The surface covered by the binder lay mainly along a helix near the C-terminus of the target, a winged helix-turn-helix transcriptional regulator from Synechococcales. This helix and the loop after it presented aliphatic and aromatic side chains interspersed with arginines, and an N-terminal helix supplied further arginines. The starting design was a 79-residue minibinder that met this surface with two helices.

Target sequence: MDYPASTLRRAQRAMVCSPFQKVLFEVMCDRSISLQTIAGAPGVQHRYTDRELPEPRVESALLWLIQVGVLRREVDGQGLTDSFRLTPLGRQLVAQPASALEGTEPSRIDWLRDTWSRWLRGRL

Starting binder sequence: HLSEEEKKAILRPKYKFALIILAAVQENLVKNQQKLADAIQNGDSKEKIQELKDAVQEDQDSIQFFKQFIADAEIKLAN

Folding the sequences together gives this model.
Amino acid sequence: MDYPASTLRRAQRAMVCSPFQKVLFEVMCDRSISLQTIAGAPGVQHRYTDRELPEPRVESALLWLIQVGVLRREVDGQGLTDSFRLTPLGRQLVAQPASALEGTEPSRIDWLRDTWSRWLRGRL
Amino acid sequence: HLSEEEKKAILRPKYKFALIILAAVQENLVKNQQKLADAIQNGDSKEKIQELKDAVQEDQDSIQFFKQFIADAEIKLAN
Repeated sequence: MDYPASTLRRAQRAMVCSPFQKVLFEVMCDRSISLQTIAGAPGVQHRYTDRELPEPRVESALLWLIQVGVLRREVDGQGLTDSFRLTPLGRQLVAQPASALEGTEPSRIDWLRDTWSRWLRGRL
Repeated sequence: HLSEEEKKAILRPKYKFALIILAAVQENLVKNQQKLADAIQNGDSKEKIQELKDAVQEDQDSIQFFKQFIADAEIKLAN
């Protein structure tokens, strides 16, 4: 599936600027991962985050990744869960080879663009 | 039902942030144009060159967008 370039840029930037490490997205290629496994001490233990993050901050970041199309909530026979999985878009972004522009950290410009997109663009 | 002063109060922080982004993207465009020129001269891969072209285009698109947003915001804030 071909996605618009703007969709890919927005989603990739949101992933890079998120508090989550690449290993989280790699594991999500195989299974859904719960909020409780990503937050707090478990998240650091699994290397999903660099530091312990409270559940509300983790959930806010995951919801932004849903909004940009990288993730969706897992659904089971009981309805929506607190687990999250990659969308086809997210799988495509994880599968991309290392880019010539790749750094280990988001650039200042990536952060500024993501902040605008997440918090400022859609508000009055 | 927002008053004109309430609309301006919401717009002002967006306007200030847009000025910051525009300046940063203008600097980034110069850097990416240099990286692209270097990559072509060095005979880097087609994939690397294309990534740099895309980065330059994104910077140019952002500059166009934020210049327009800022111009519109200045008109609204002056009235």

All structures and outcomes described here were computed, and none was measured. Each mutant was compared with the baseline, the best design up to that point.

## Mutant 1: positions 14 and 20

Two substitutions were made in binder helix 1, Lys14 to Asp and Ile20 to Glu. Lys14 had rested against target Trp116, Leu120 and Arg123, hydrogen bonding to the backbone of the latter two, while Ile20 had touched target Leu112. Our calculations indicated that the pair strongly disfavored complex formation. No reliable binding pose emerged. Aspartate cannot donate lysine's hydrogen bonds and glutamate is a poor partner for leucine, so either change could have been responsible.

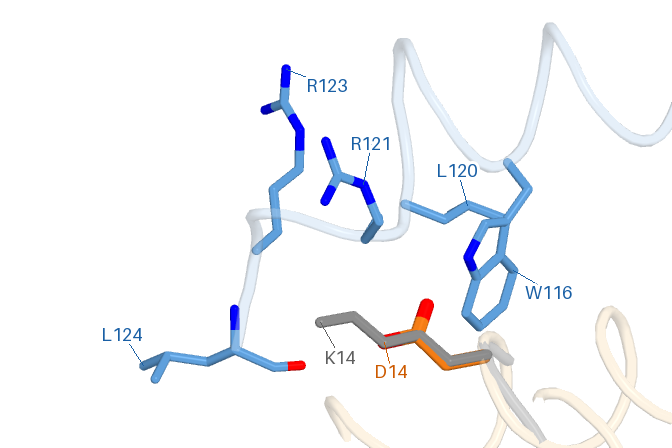
Lys14 to Asp, overlaid on the baseline pose near target Trp116, Leu120, Arg121, Arg123 and Leu124, with the old side chain gray, the new one orange and target residues blue. Only one of the repeated predictions is pictured each time, with dashes for its possible hydrogen bonds; the text follows the consensus of the predictions, so the two can differ.

## Mutant 2: positions 14, 20 and 52

Lys14 to Asp was next combined with Ile20 to Arg, beside target Leu112, and Leu52 to Lys, at a helix 2 position that had contacted target Leu101. With these in place, the binder was predicted to underperform the baseline by a wide margin. It could not be placed with confidence, plausibly because charges had replaced nonpolar contacts and the Lys14 hydrogen bonds were again unavailable.

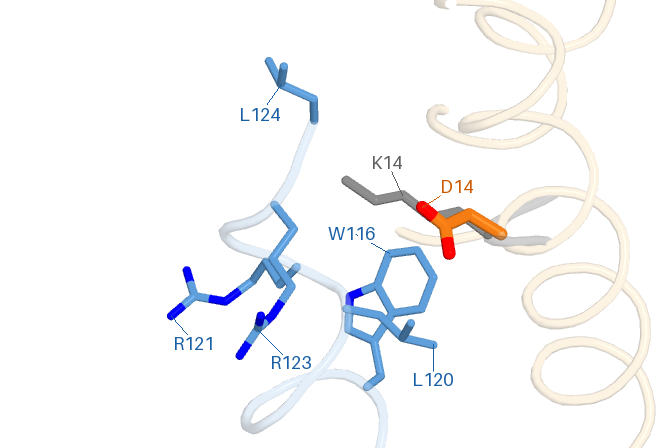
Lys14 to Asp, overlaid on the baseline pose near target Trp116, Leu120 and Arg123.

## Mutant 3: positions 17, 61 and 69

This mutant carried Phe17 to Leu, Asp61 to Gln and Phe69 to Lys. Phe17 had lain across target Leu112, Thr115, Trp116 and Leu120, Phe69 had met Trp116, and Asp61 had no stable partner. Compared with the baseline, the substitutions produced much looser predicted binding. The pose was uncertain, but removing aromatic rings from both helices probably weakened the packing around target Trp116.

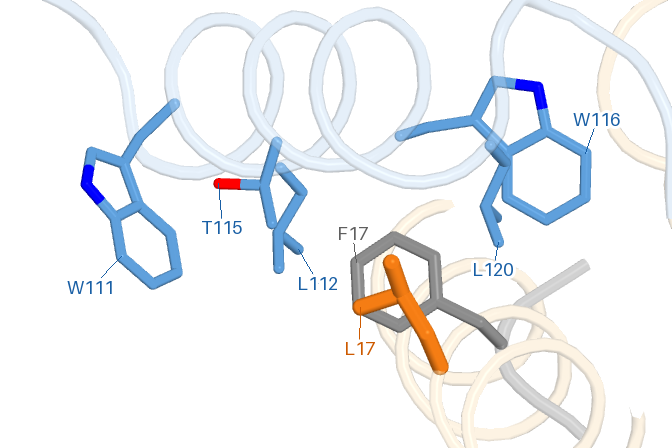
Phe17 to Leu, with target Trp111, Leu112, Thr115, Trp116 and Leu120.

## Mutant 4: positions 21 and 58

Ile21 to Val shortened a side chain that had contacted target Leu112 and Trp116. Glu58 to Met replaced a helix 2 residue that had formed salt bridges with target Arg9, Arg13 and Arg113. Our calculations indicated that these substitutions markedly disfavored association. Without a dependable model of the complex, reduced packing at position 21 could not be distinguished from an effect of the methionine.

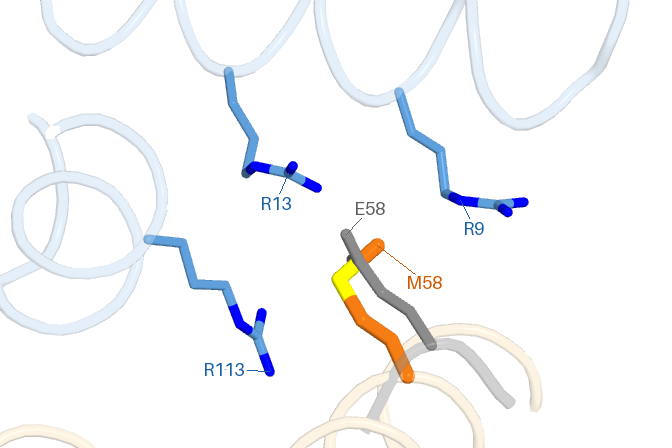
Glu58 to Met, with target Arg9, Arg13 and Arg113.

## Mutant 5: positions 18 and 58

Ala18 to Thr altered a residue that had only grazed target Trp116, and Glu58 to Asp shortened the acid facing the target arginines. With both in place, the binder was predicted to fall far short of the baseline. No well-defined complex was obtained, although the charge was conserved. The branched threonine may have crowded the tryptophan, or aspartate may have lacked the reach to lie along the arginines.

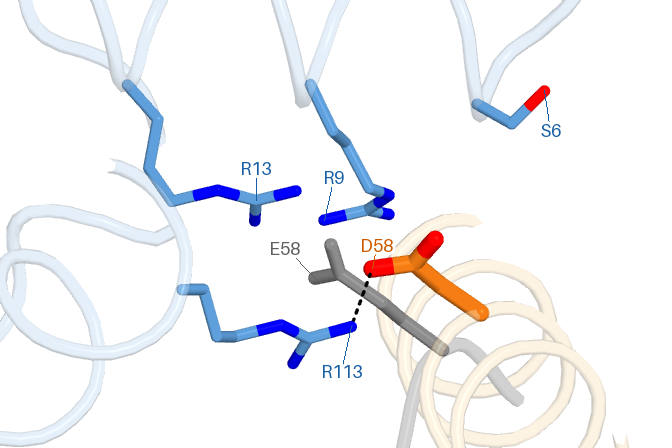
Glu58 to Asp, with target Ser6, Arg9, Arg13 and Arg113.

## Mutant 6: positions 25 and 62

Val25 to Leu was paired with Ser62 to Asp. Val25 had made marginal contact with target Ile109 and Arg113, and Ser62 had hydrogen bonded to Arg113. Relative to the baseline, the pair produced tighter predicted binding, and this mutant became the new baseline.

Leu25 now packed against target Ile109, and Asp62 formed a salt bridge with Arg113. Binder Ile21 also exchanged its contact with target Trp116 for one with Arg113. The longer leucine probably closed a gap while the carboxylate added charge attraction to an existing polar contact, although their contributions were not separated.

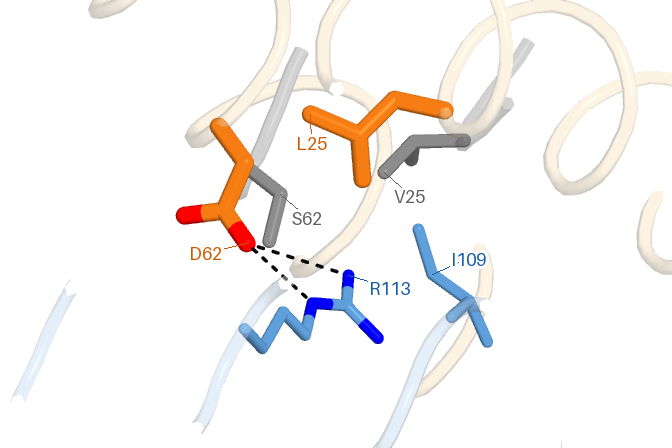
Val25 to Leu and Ser62 to Asp, with target Ile109 and Arg113.

## Mutant 7: positions 2 and 21

Leu2 to Ile fell in a binder loop with no lasting target contact, whereas Ile21 to Gln changed a residue lying against target Leu112 and Arg113. Our calculations indicated that the combination strongly disfavored complex formation. The binder adopted no convincing pose. Glutamine was the likelier cause, since burying an amide is costly without hydrogen-bonding partners.

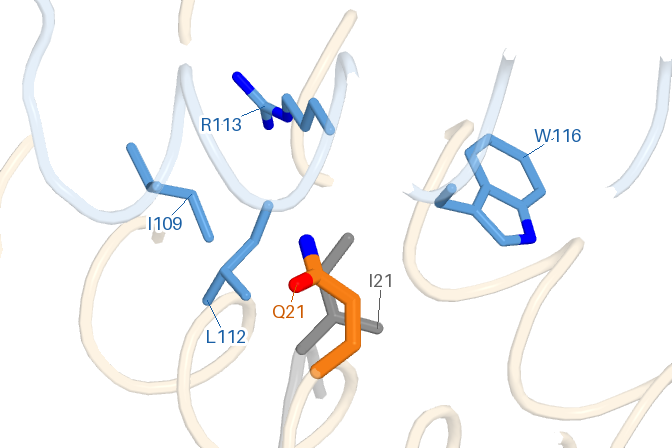
Ile21 to Gln, with target Ile109, Leu112, Arg113 and Trp116.

## Mutant 8: positions 65 and 66

Phe65 to Glu and Phe66 to Leu replaced adjacent helix 2 rings that had both contacted target Trp116. With these substitutions, the binder was predicted to bind far more weakly than the baseline. Its placement was unresolved, but a carboxylate and a smaller aliphatic group would presumably cover the indole less well.

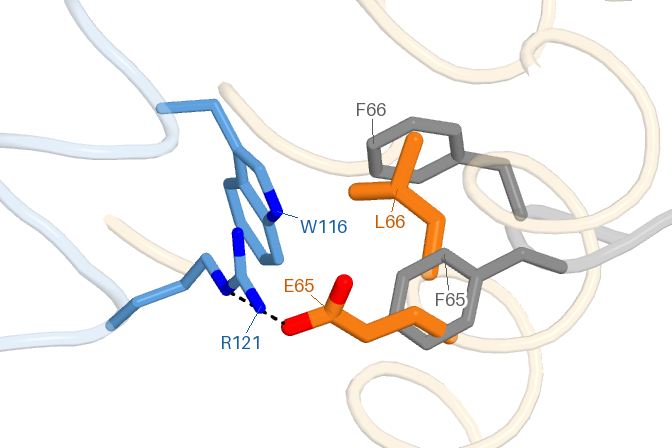
Phe65 to Glu and Phe66 to Leu, with target Trp116 and Arg121.

## Mutant 9: positions 18 and 24

Ala18 to Met and Ala24 to Leu enlarged two helix 1 residues. Ala18 had brushed target Trp116, and Ala24 had lightly touched target Arg108, Ile109 and Leu112. Against the baseline, the pair gave much looser predicted binding. No trustworthy pose was found. One or both alanines may have occupied spaces too tight for larger side chains.

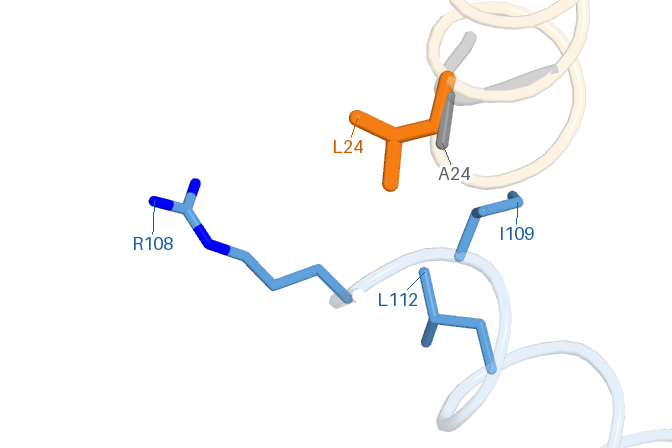
Ala24 to Leu, with target Arg108, Ile109 and Leu112.

## Mutant 10: positions 48 and 58

Lys48 to Glu accompanied Glu58 to Leu. Lys48 had no persistent target contact in the baseline, while Glu58 lay along target Arg9 and Arg113 and formed salt bridges with them and with Arg13. Our calculations indicated that the substitutions favored complex formation, and both were carried forward.

Leu58 kept the packing against Arg9 and Arg113 without the salt bridges, and Glu48 found no stable partner. Arginine offers nonpolar surface as well as charge, and leucine may have covered it without the cost of desolvating a carboxylate. Methionine's earlier result might then have reflected its flexibility or the accompanying Val21. A long-range contribution from Glu48 could not be excluded.

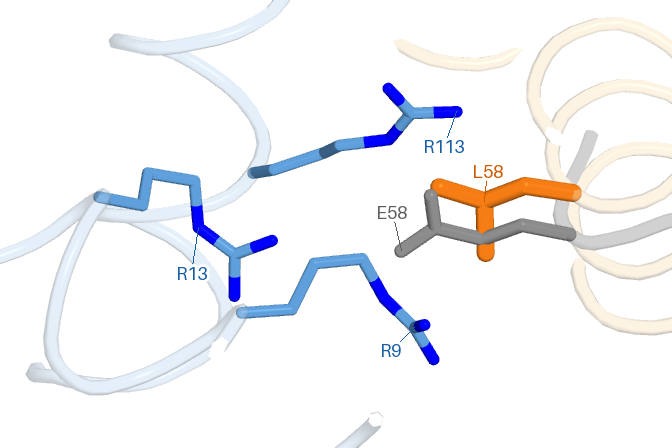
Glu58 to Leu, with target Arg9, Arg13 and Arg113.

## Mutant 11: positions 21 and 58

Ile21 to Tyr was combined with Leu58 to Gln. Ile21 had contacted target Leu112 and Arg113, and Leu58 had covered Arg9 and Arg113. With both in place, the binder was predicted to underperform the baseline substantially.

Tyr21 additionally reached target Ile109 and Trp116, and binder Glu27 gained a salt bridge with target Arg108. However, Gln58 scarcely reached Arg113, and binder Lys14 lost a hydrogen bond it had been making to the backbone of target Gly122. The bulky ring may have shifted helix 1, and the added contacts apparently did not offset the losses.

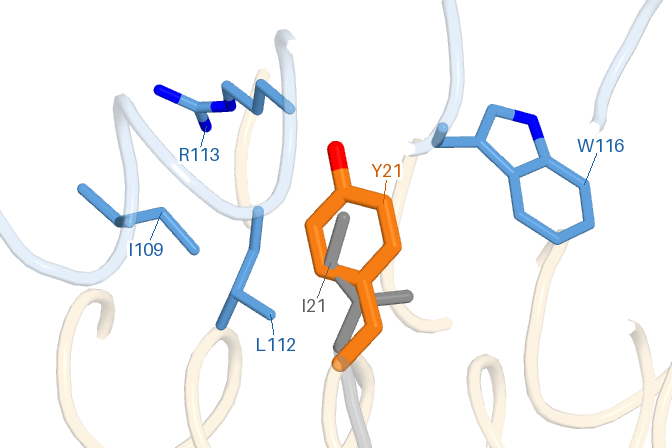
Ile21 to Tyr, with target Ile109, Leu112, Arg113 and Trp116.

## Mutant 12: positions 21 and 25

Ile21 to Thr changed the residue facing target Leu112 and Arg113, and Leu25 to Ile changed the one against target Ile109. Compared with the baseline, they produced much weaker computed binding.

Thr21 touched and hydrogen bonded to target Trp116, while Ile25 only skimmed Ile109 and Arg113. Binder Lys14 and Phe17 picked up target Trp119, and Ala18 met Trp116, but Lys14 released target Leu120 and binder Ile10 released Leu124. This suggested that the shorter side chains had let helix 1 settle into a less favorable position.

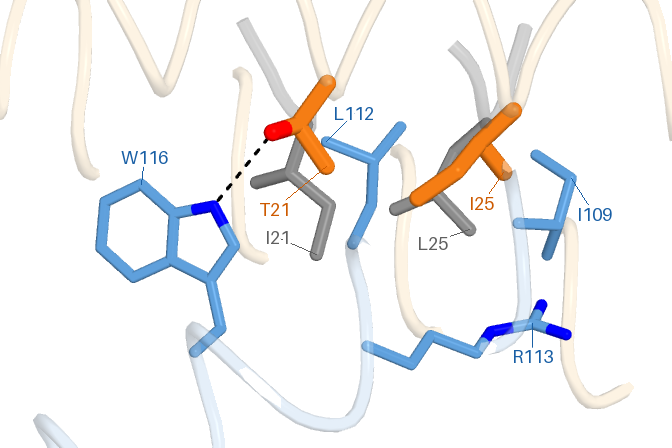
Ile21 to Thr and Leu25 to Ile, with target Ile109, Leu112, Arg113 and Trp116.

## Mutant 13: positions 14, 21 and 58

The substitutions were Lys14 to Phe, Ile21 to Phe and Leu58 to Asp. Lys14 had lain against target Trp116 and Leu120 and bonded to the backbone of Leu120 and Gly122. Ile21 and Leu58 had shared target Arg113, also touching Leu112 and Arg9, respectively. Our calculations indicated that the set heavily disfavored association. No reliable complex resulted, and lost hydrogen bonds, crowding at position 21 and reduced packing at position 58 were all plausible causes.

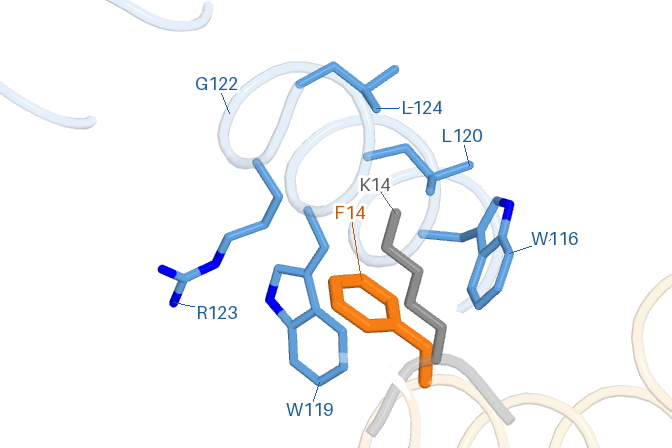
Lys14 to Phe, with target Trp116, Trp119, Leu120, Gly122, Arg123 and Leu124.

## Mutant 14: positions 15, 65 and 69

This mutant combined Tyr15 to Arg, Phe65 to Tyr and Phe69 to Ile. Both phenylalanines had rested on target Trp116, whereas Tyr15 had no consistent target contact. With these in place, the binder was predicted to outbind the baseline, which it replaced.

Tyr65 kept its packing and added a hydrogen bond to Trp116, Ile69 still touched that residue, and Arg15 remained unengaged. Binder Ile10, Phe17 and Ala18 gained contacts with target Arg123, Trp111 and Trp116, respectively. Binder Lys14 lost its packing against Leu120 and its bond to Gly122, and Ile21 left Arg113. The tyrosine hydroxyl offered a likely explanation, adding a polar interaction without sacrificing the ring, but it was not tested alone.

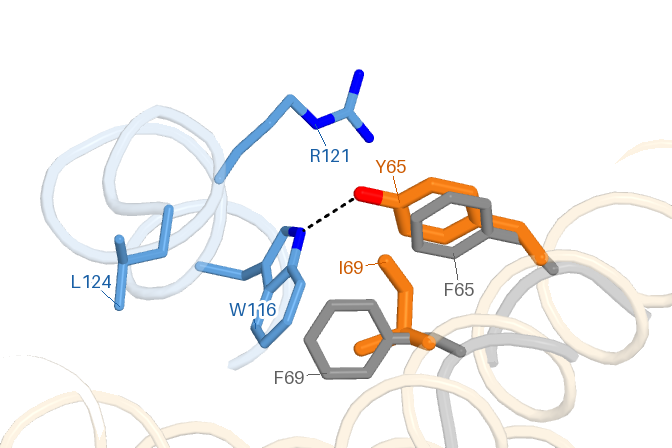
Phe65 to Tyr and Phe69 to Ile, with target Trp116, Arg121 and Leu124.

## Mutant 15: positions 21 and 58

Ile21 to Phe was paired with Leu58 to Phe. In this baseline Ile21 contacted target Leu112 and Trp116, and Leu58 contacted Arg9 and Arg113. By comparison with the baseline, the pair produced far looser predicted binding.

Both rings retained those partners, and Phe21 also reached Arg113. Binder Asn28 gained target Ile109, but Phe17 lost target Trp111 and Ile20 lost Leu112. The added bulk may have displaced neighboring parts of helix 1, although the contacts did not fully explain so large an effect.

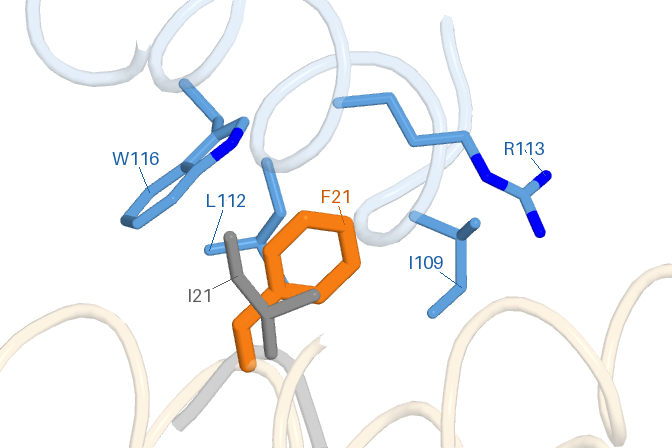
Ile21 to Phe, with target Ile109, Leu112, Arg113 and Trp116.

## Mutant 16: positions 10, 62 and 66

Ile10 to Val, Asp62 to Pro and Phe66 to Leu were introduced together. Ile10 had touched target Arg123 and Leu124, Asp62 had paired with Arg113, and Phe66 had contacted Trp116. Our calculations indicated that these substitutions strongly disfavored complex formation. The pose was indeterminate. Proline removed the charge and probably distorted helix 2, while the smaller side chains may also have cost packing.

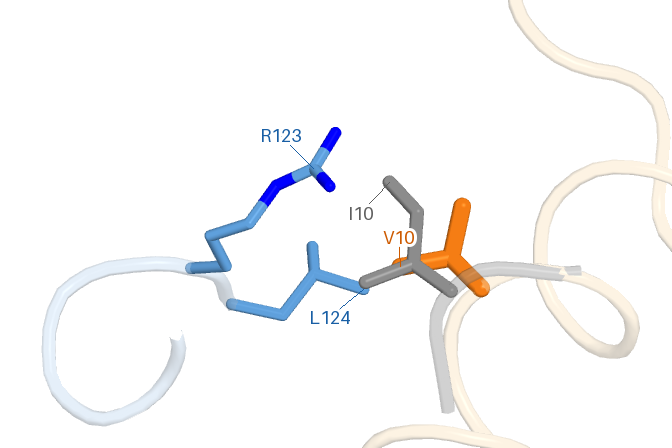
Ile10 to Val, overlaid on the baseline pose near target Arg123 and Leu124.

## Preferences of the target surface

Mutant 14 was the best design overall, with a confidently modelled interface and far stronger predicted binding than the starting design. It carried Tyr15 to Arg, Val25 to Leu, Lys48 to Glu, Glu58 to Leu, Ser62 to Asp, Phe65 to Tyr and Phe69 to Ile.

Final binder sequence: HLSEEEKKAILRPKRKFALIILAALQENLVKNQQKLADAIQNGDSKEEIQELKDAVQLDQDDIQYFKQIIADAEIKLAN

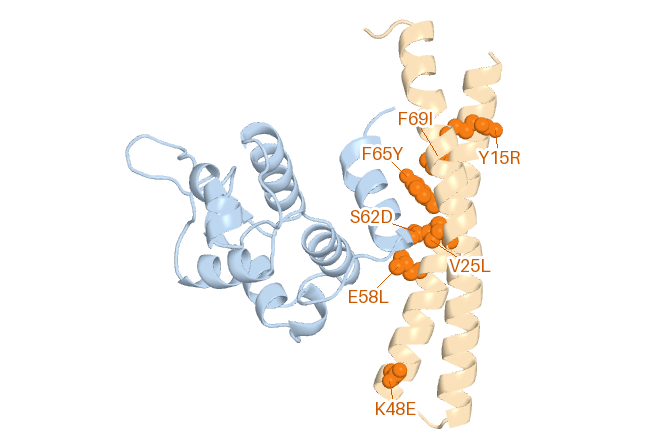
The final complex, with the target pale blue, the binder pale orange and side chains that differ from the start shown as orange spheres.

The predictions favored a binder that enclosed target Trp116 from both helices, using aromatic Phe17 and Phe66, aliphatic Ile21 and Ile69, and a hydrogen-bonding Tyr65. They favored meeting target Arg113 with acids at binder positions 59 and 62, alongside a leucine at 58 that also covered target Arg9. On helix 1, the preferred design placed Leu25 against target Ile109, Ile20 against Leu112 and Ile10 against Arg123 and Leu124, while Lys14 donated hydrogen bonds to the target backbone.

Because substitutions always came in groups, the features to avoid were less certain individually. Every mutant that replaced binder Lys14 or Ile21 was predicted to bind much more weakly, whether the residue at 21 was smaller, polar or aromatic. The same held for mutants that enlarged Ala18 or Ala24, put leucine at 17 or 66, introduced charge at 20, 65 or 69, or placed proline at 62. Overall, the predictions favored closely fitting nonpolar side chains, with polar groups positioned where the target offered a partner.